The target was a predicted metal-binding protein from Acidaminococcaceae, or possibly one domain of it. Its site combined helices, loops and a lysine-rich strand.

Target sequence: MKKVAIIRCLDVSMRCVGASCMKSFNNRTVKFERYGDEKLELFAGLTCNGCGKTVENDEGLKKKLDRLAEEPVDVVHFSSCTNKKDKENPELKKRCPWVEKMKDYLEGKGVEVVYGTHH

Starting binder, a 118-residue nanobody: QVQLVESGGGLVQAGGSLRLSCVVSGSIFNIGYMGWYRQAPGKQRELVAAINSDGYTLYVDSVKGRFTISKDNAKKTVYLQMNSLKPEDTADYFCNLVEADYELYEVWGQGTQVTVSS

Backbone model:
Amino acid sequence: MKKVAIIRCLDVSMRCVGASCMKSFNNRTVKFERYGDEKLELFAGLTCNGCGKTVENDEGLKKKLDRLAEEPVDVVHFSSCTNKKDKENPELKKRCPWVEKMKDYLEGKGVEVVYGTHH
Amino acid sequence: QVQLVESGGGLVQAGGSLRLSCVVSGSIFNIGYMGWYRQAPGKQRELVAAINSDGYTLYVDSVKGRFTISKDNAKKTVYLQMNSLKPEDTADYFCNLVEADYELYEVWGQGTQVTVSS
Repeated sequence: MKKVAIIRCLDVSMRCVGASCMKSFNNRTVKFERYGDEKLELFAGLTCNGCGKTVENDEGLKKKLDRLAEEPVDVVHFSSCTNKKDKENPELKKRCPWVEKMKDYLEGKGVEVVYGTHH
Repeated sequence: QVQLVESGGGLVQAGGSLRLSCVVSGSIFNIGYMGWYRQAPGKQRELVAAINSDGYTLYVDSVKGRFTISKDNAKKTVYLQMNSLKPEDTADYFCNLVEADYELYEVWGQGTQVTVSS
């Protein structure tokens, strides 16, 4: 059994309930197809603490990520909403720089990181 | 439609200073952050500095203590004050805005060239 957490973008979460992320997890679709029939536990759904906040400058974010590592959570999926789309060329997606910092921290603690959920 | 226009680039000797400006026009829904990126010839575009709506800033290590990002909400302008310039800072500098809705969308300016001579 794998313990999974999903991290969403705080700013997007103010308008998005995260239904597509939950549907993909529950139905094992898109980025969750990788687990096949393996038993999963959704340990946590959480957000970042906002643009500009990192484990170095925000104690709350550090505590949240440490909690995932202490459990330990096996895999963290960064929600598709953490990717930035170019407004004129939506196929062009770039990772949020704050997510890159969180990824590095989690991987340094032995937590696997996967980019994406429902796309 | 949001548009970003950079200005303030140019040629400067090492040790000198420049101030870049980025003027935002159009309607903006919920800004996540604004930032400055740079791209040297043959390299990928990289983040230099960012500022969020609450005034929190982030700098890459190579510019900490030398560059300052700031904003003037009344003028819809973001600045990058670049001091103690080095030849390694030579690049095209791009203003960036990230807007949050159901997804994150980013908008880019056209860029302004900064050349630092030794």

Residues are numbered sequentially along each chain, without an antibody scheme. All structures and outcomes here are model predictions, untested by experiment.

Round 1 combined Y33H and E103D. In CDR1, Y33 lay against target C51, P97 and W98 and hydrogen-bonded to K84, while E103 in CDR3 formed a salt bridge with target K85. The variant's predicted interaction lost strength against the starting design. It had no reliable pose, though both shorter side chains may have struggled to reach their partners.

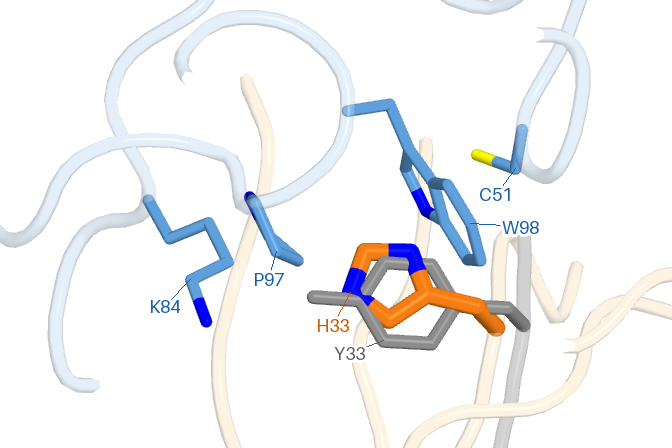
Y33H beside target C51, K84, P97 and W98, with the old side chain gray, the new one orange and the target blue. Throughout, dashed lines are the polar contacts of just the one model drawn; the text follows the consensus of the predictions, so the two can differ.

Round 2 made two swaps, Y33I and Y105R, the latter replacing a CDR3 ring resting on target K85. The predicted outcome was a decline in binding. No clear pose emerged. Isoleucine lacks a flat aromatic face, and arginine may have been repelled by the target's lysines.

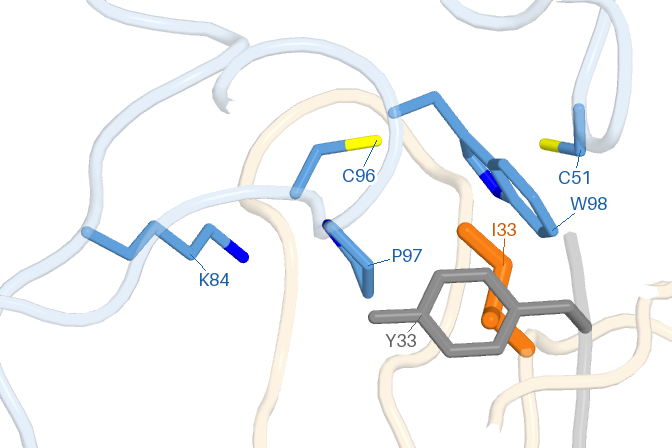
Y33I with target C51, K84, P97 and W98.

Round 3 tested G32A and L104A. G32 in CDR1 only grazed target D11 and C51, whereas L104 in CDR3 nestled among target C9, V12, T82, N83 and K84. Modelled binding was weaker than the starting design's. The pose was uncertain, but trimming such a well-enclosed leucine plausibly left a cavity.

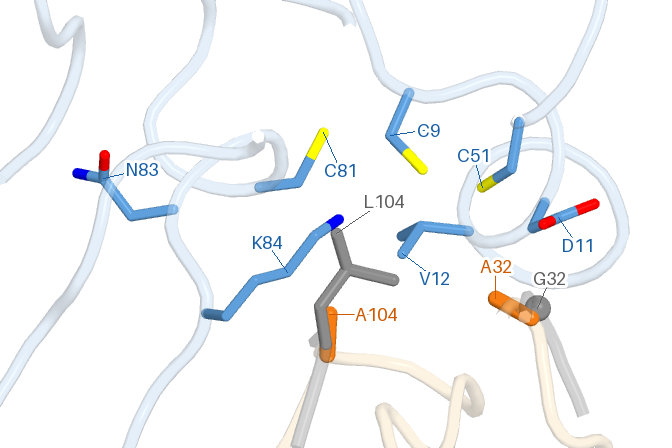
L104A and G32A with target C9, D11, V12, C51, N83 and K84.

Round 4 applied Y105D alone, changing the tyrosine on target K85. The computed interface became weaker, with no dependable pose. A negative charge near lysine might look attractive, but a broad ring against the lysine's hydrocarbon stem was probably worth more.

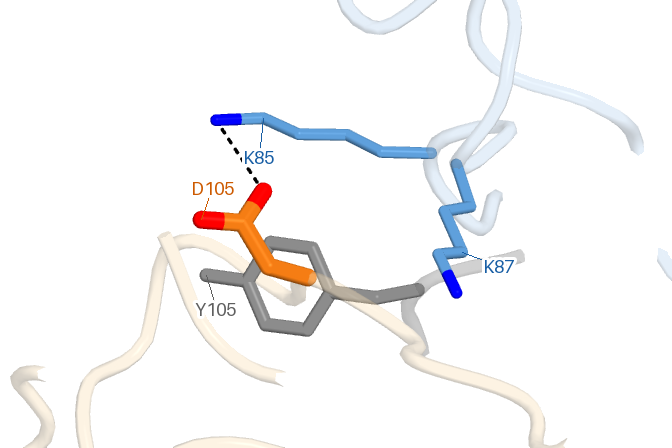
Y105D with target K85 and K87.

Round 5 paired D101W with Y105W in CDR3, where D101 had a salt bridge to target R15 and Y105 touched only K85. Predicted affinity rose, and this became the working design. W101 lay against target R15 with a backbone hydrogen bond, and W105 spread across target K85, D86, K87 and P90. The wider aromatic coverage may have helped, though neither swap was isolated.

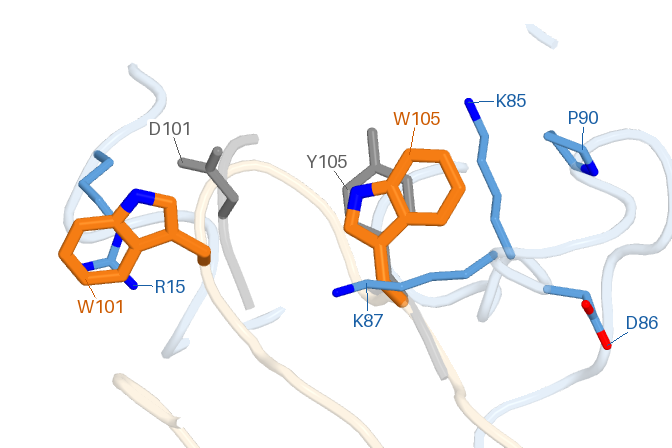
Y105W and D101W with target R15, K85, D86, K87 and P90.

Round 6 introduced A50L, L58T, L104D and E106A. In CDR2, A50 touched target W98, and L58 touched P97, W98 and K101. L104 filled its pocket, and E106 had a salt bridge to target K84 and backbone hydrogen bonds to K85 and K87. Predicted binding was greatly weakened. No pose was trustworthy, but burying a charge and removing a salt bridge were both plausible costs.

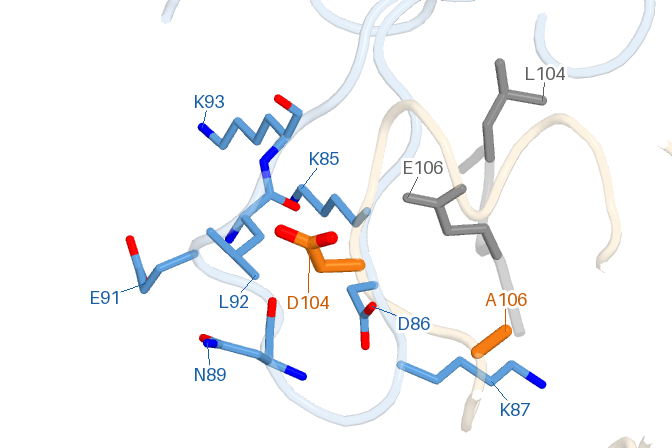
L104D and E106A overlaid on the earlier pose, near target K85, D86 and K87.

Round 7 brought Y56W and A100L. Y56 in CDR2 leaned on target G52, K53 and N57, and A100 in CDR3 on target D11. The modelled interaction lost much of its strength against the working design. Without a settled pose, the contacts offered no explanation.

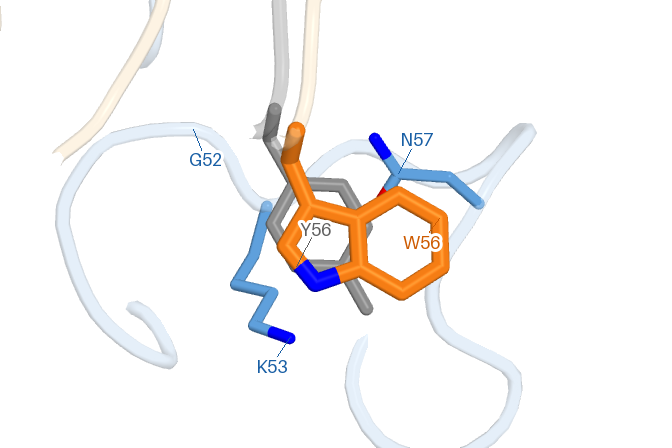
Y56W with target G52, K53 and N57.

Round 8 put Y56W, on that same target loop, together with G32L, at the glycine skimming target D11 and C51. The computed outcome was a decline. The binder could not be placed reliably, and either enlargement might have been responsible.

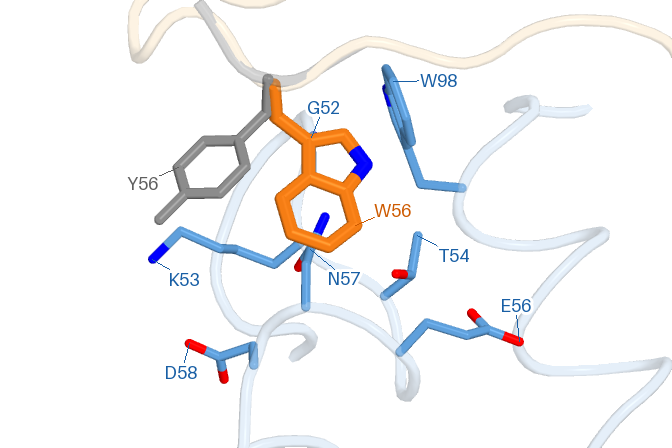
Y56W overlaid on the earlier pose, near target G52, K53 and N57.

Round 9 tested W105Y and E106H, changing the tryptophan spanning target K85, D86, K87 and P90 and the glutamate paired with target K84. Predicted binding was far weaker than the working design's. No firm pose was found, but the smaller ring and the missing negative charge could both have loosened the hold on the strand.

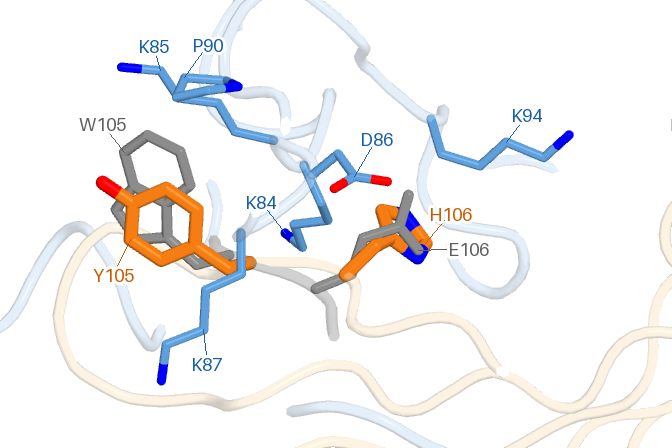
E106H and W105Y with target K84, K85, D86, K87 and P90.

Round 10 combined Y56W with V107T. Y56 still met target G52, K53 and N57, and V107 in CDR3 rested on target K87. The modelled interface became stronger, and both swaps were carried forward. W56 kept the loop contacts and added a hydrogen bond to the target G52 backbone, while T107 hardly reached K87. Binder N30 gained target R15, L58 traded target P97 and K101 for G52, and Y37 lost its bond to target K84. The new hydrogen bond may have helped, but the earlier Y56W variants suggested that its value depended on the accompanying swap.

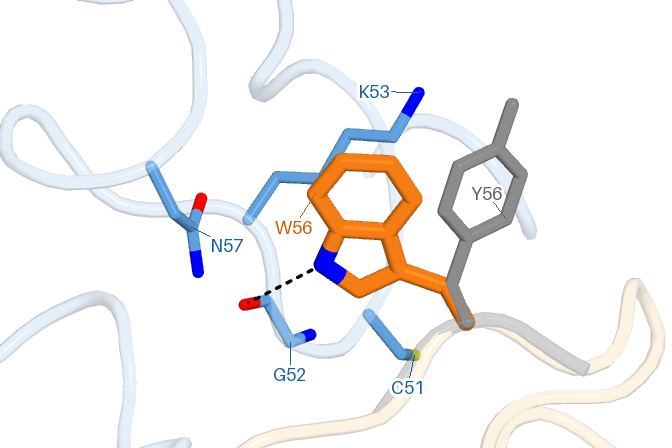
Y56W with target C51, G52, K53 and N57, the old binder overlaid on the new pose.

Round 11 tried A100Y and the reversal T107V. A100 touched target D11 and bonded through its backbone to R15, and T107 only brushed target K87. Predicted affinity sank far below the working design's. V107 regained K87 and Y100 still met D11, but the backbone bond and binder N30's contact with R15 disappeared. The rigid ring may have fitted poorly, although the reversal could also have contributed.

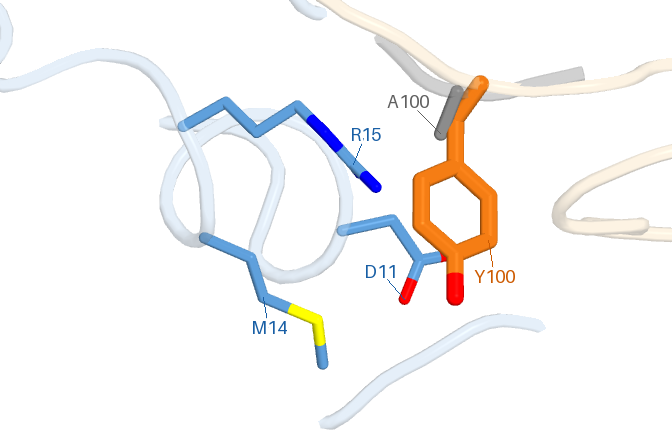
A100Y with target D11, M14 and R15.

Round 12 introduced L58W alone, at the leucine now touching target G52 and W98. Computed binding was greatly weakened. The pose was unresolved, so one could only infer that this version of the binder did not accommodate the larger ring.

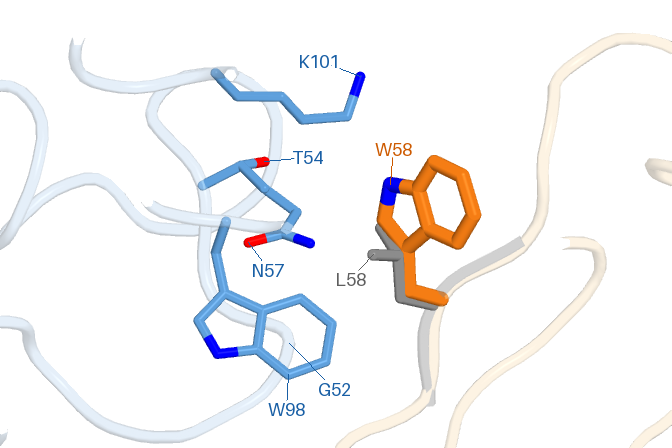
L58W overlaid on the earlier pose, near target G52, W98 and K101.

Round 13 paired W56V with E103L, replacing the tryptophan bonded to target G52 and the glutamate bridged to target K85. The predicted interaction lost a great deal of strength. There was no convincing pose, but neither hydrocarbon side chain could have supplied the polar bond of the one it replaced.

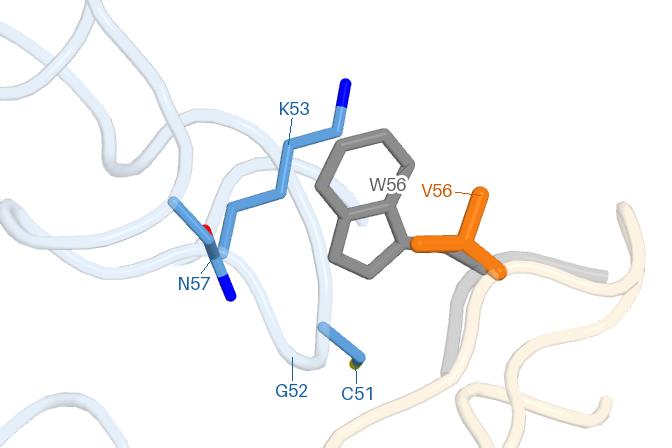
W56V overlaid on the earlier pose, near target C51, G52, K53 and N57.

Round 14 made the single swap G32L, at the edge of target D11 and C51. The modelled outcome was a steep decline, with no reliable placement. In these surroundings, leucine may have crowded its neighbours or restricted a loop shape that glycine allowed.

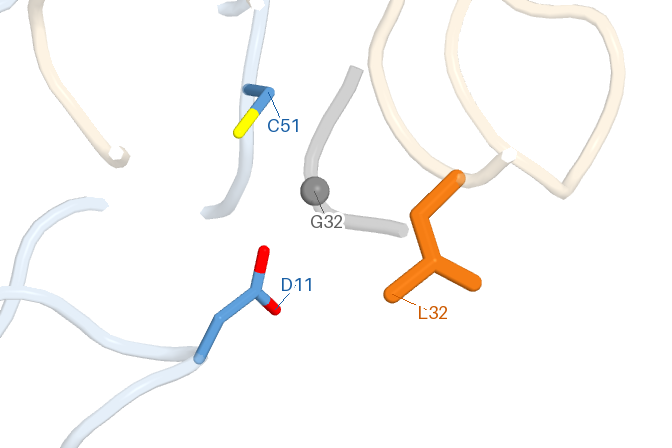
G32L overlaid on the earlier pose, near target D11 and C51.

Round 15 tested G32L, Y33F, S53T and L58W together. G32 grazed target D11 and C51, and Y33 touched C51 and W98 and hydrogen-bonded to K84. S53 in CDR2 had no lasting contact, and L58 met target G52 and W98. Predicted binding was stronger, and all four entered the working design.

L32 now pressed on target D11 and C51, F33 on C51, P97 and W98, and W58 on W98 and K101, while T53 stayed clear. Framework L47 gained target W98, but binder N30, A100 and W101 lost packing around target D11 and R15. Since G32L and L58W had each fared badly alone, the gain probably depended on the combination. Removing the tyrosine hydroxyl, and its bond to K84, may have let the larger residues settle.

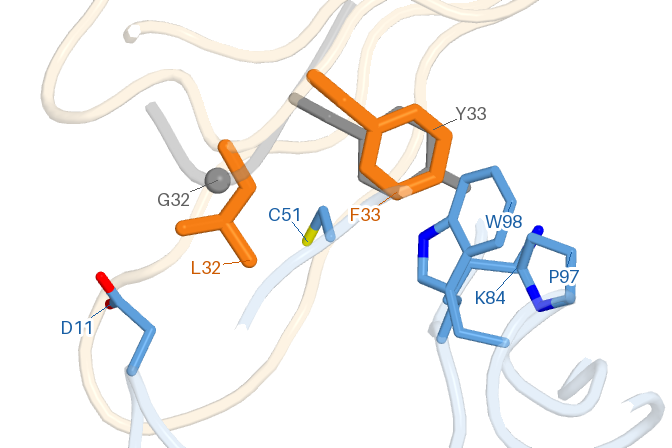
Y33F and G32L with target D11, C51, K84, P97 and W98.

Round 16 combined W105I and E106H, again changing the ring over target K85, D86, K87 and P90 and the partner of target K84. The computed interface became much weaker. No pose was well defined, but as in round 9, aromatic surface and a negative charge were given up together.

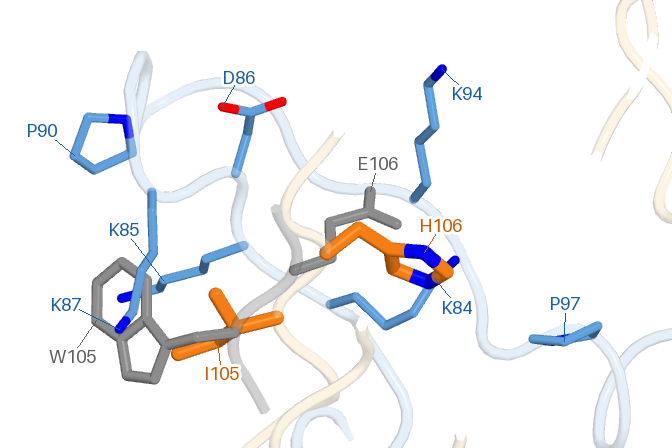
E106H and W105I overlaid on the earlier pose, near target K84, K85, K87 and P90.

Round 17 tried W101Q and E106Y. W101 retained only a backbone bond to target R15, while E106 still paired with target K84. Predicted affinity fell far below the working design's. The pose was uncertain, and the lost salt bridge was the likelier cause, since glutamine could still offer a backbone bond.

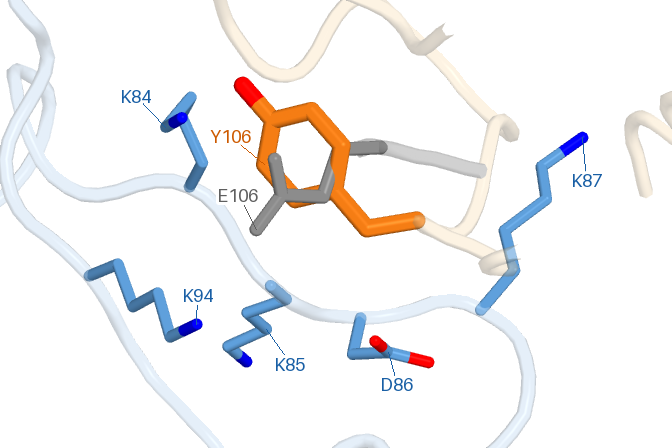
E106Y overlaid on the earlier pose, near target K84, K85, D86 and K87.

Round 18 introduced F29S and A100L. F29 in CDR1 no longer had a steady contact, and A100 only skimmed target D11 and R15. Modelled binding improved, and both swaps were kept. L100 reached target D11 and V12, S29 stayed away from the target, and binder W101 lost its bond to R15. Leucine may have filled a hydrophobic gap, though round 7 suggested that it needed the right surroundings.

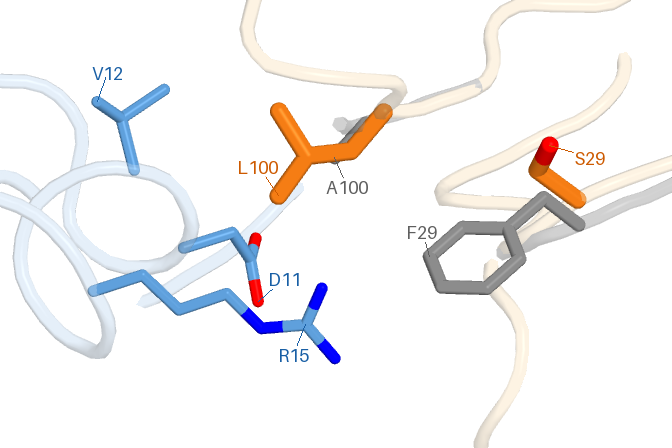
A100L and F29S with target D11, V12 and R15.

Round 19 applied W101D, returning a tryptophan that now had no steady target contact to the original aspartate. The predicted interaction gained strength, and the swap was retained. D101 made no steady contact either, so the contacts did not explain the gain. A polar residue may simply have suited an exposed position.

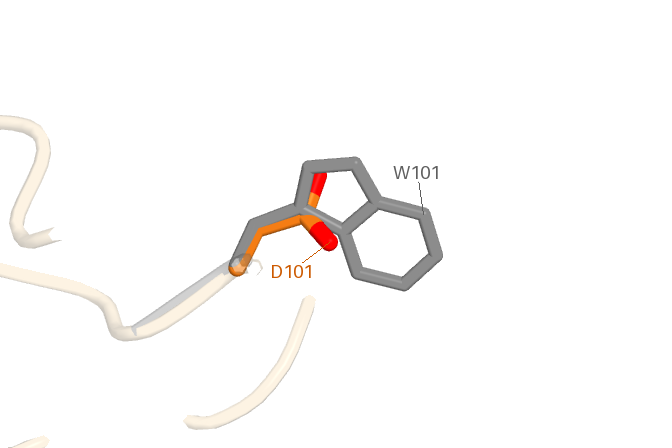
W101D, with no target residue close enough to be drawn.

That variant was the best overall, with a confidently modelled interface and predicted binding far better than the start's. It carried F29S, G32L, Y33F, S53T, Y56W, L58W, A100L, Y105W and V107T.

Final sequence: QVQLVESGGGLVQAGGSLRLSCVVSGSISNILFMGWYRQAPGKQRELVAAINTDGWTWYVDSVKGRFTISKDNAKKTVYLQMNSLKPEDTADYFCNLVELDYELWETWGQGTQVTVSS

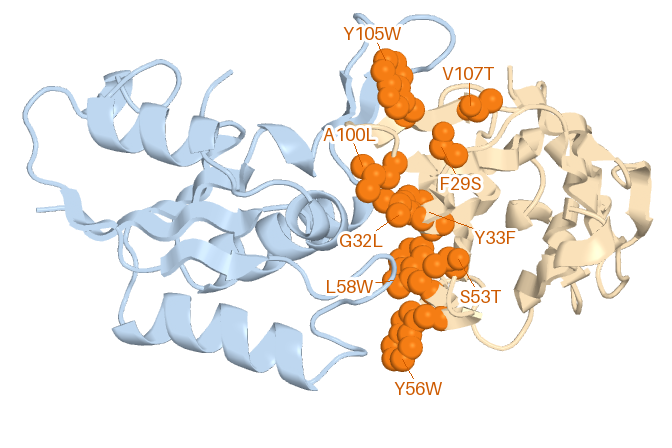
The final complex, with the target pale blue, the binder pale orange and side chains that differ from the start as orange spheres.

Along the target's lysine-rich strand, the predictions favored a CDR3 with backbone pairing and acidic side chains: binder E99 facing target K87, E103 facing K85 and E106 facing K84. They also favored leucine at binder 104, in the pocket by target C9 and V12, and a broad aromatic at 105, over target K85, K87 and P90. Around target C51, P97 and W98, they favored a hydrophobic cluster of binder L32, F33, L47 and W58, with W56 bonding to the target G52 backbone and L100 covering target D11 and V12. Contact with target R15 appeared dispensable.

The predictions disfavored variants that replaced E103, L104 or E106, or removed the aromatic ring at binder 33, 56 or 105, although most of that evidence came from combined swaps. Extra bulk at binder 32, 56, 58 and 100 was favored only in particular combinations, and at 32 and 58 it was strongly disfavored when added alone.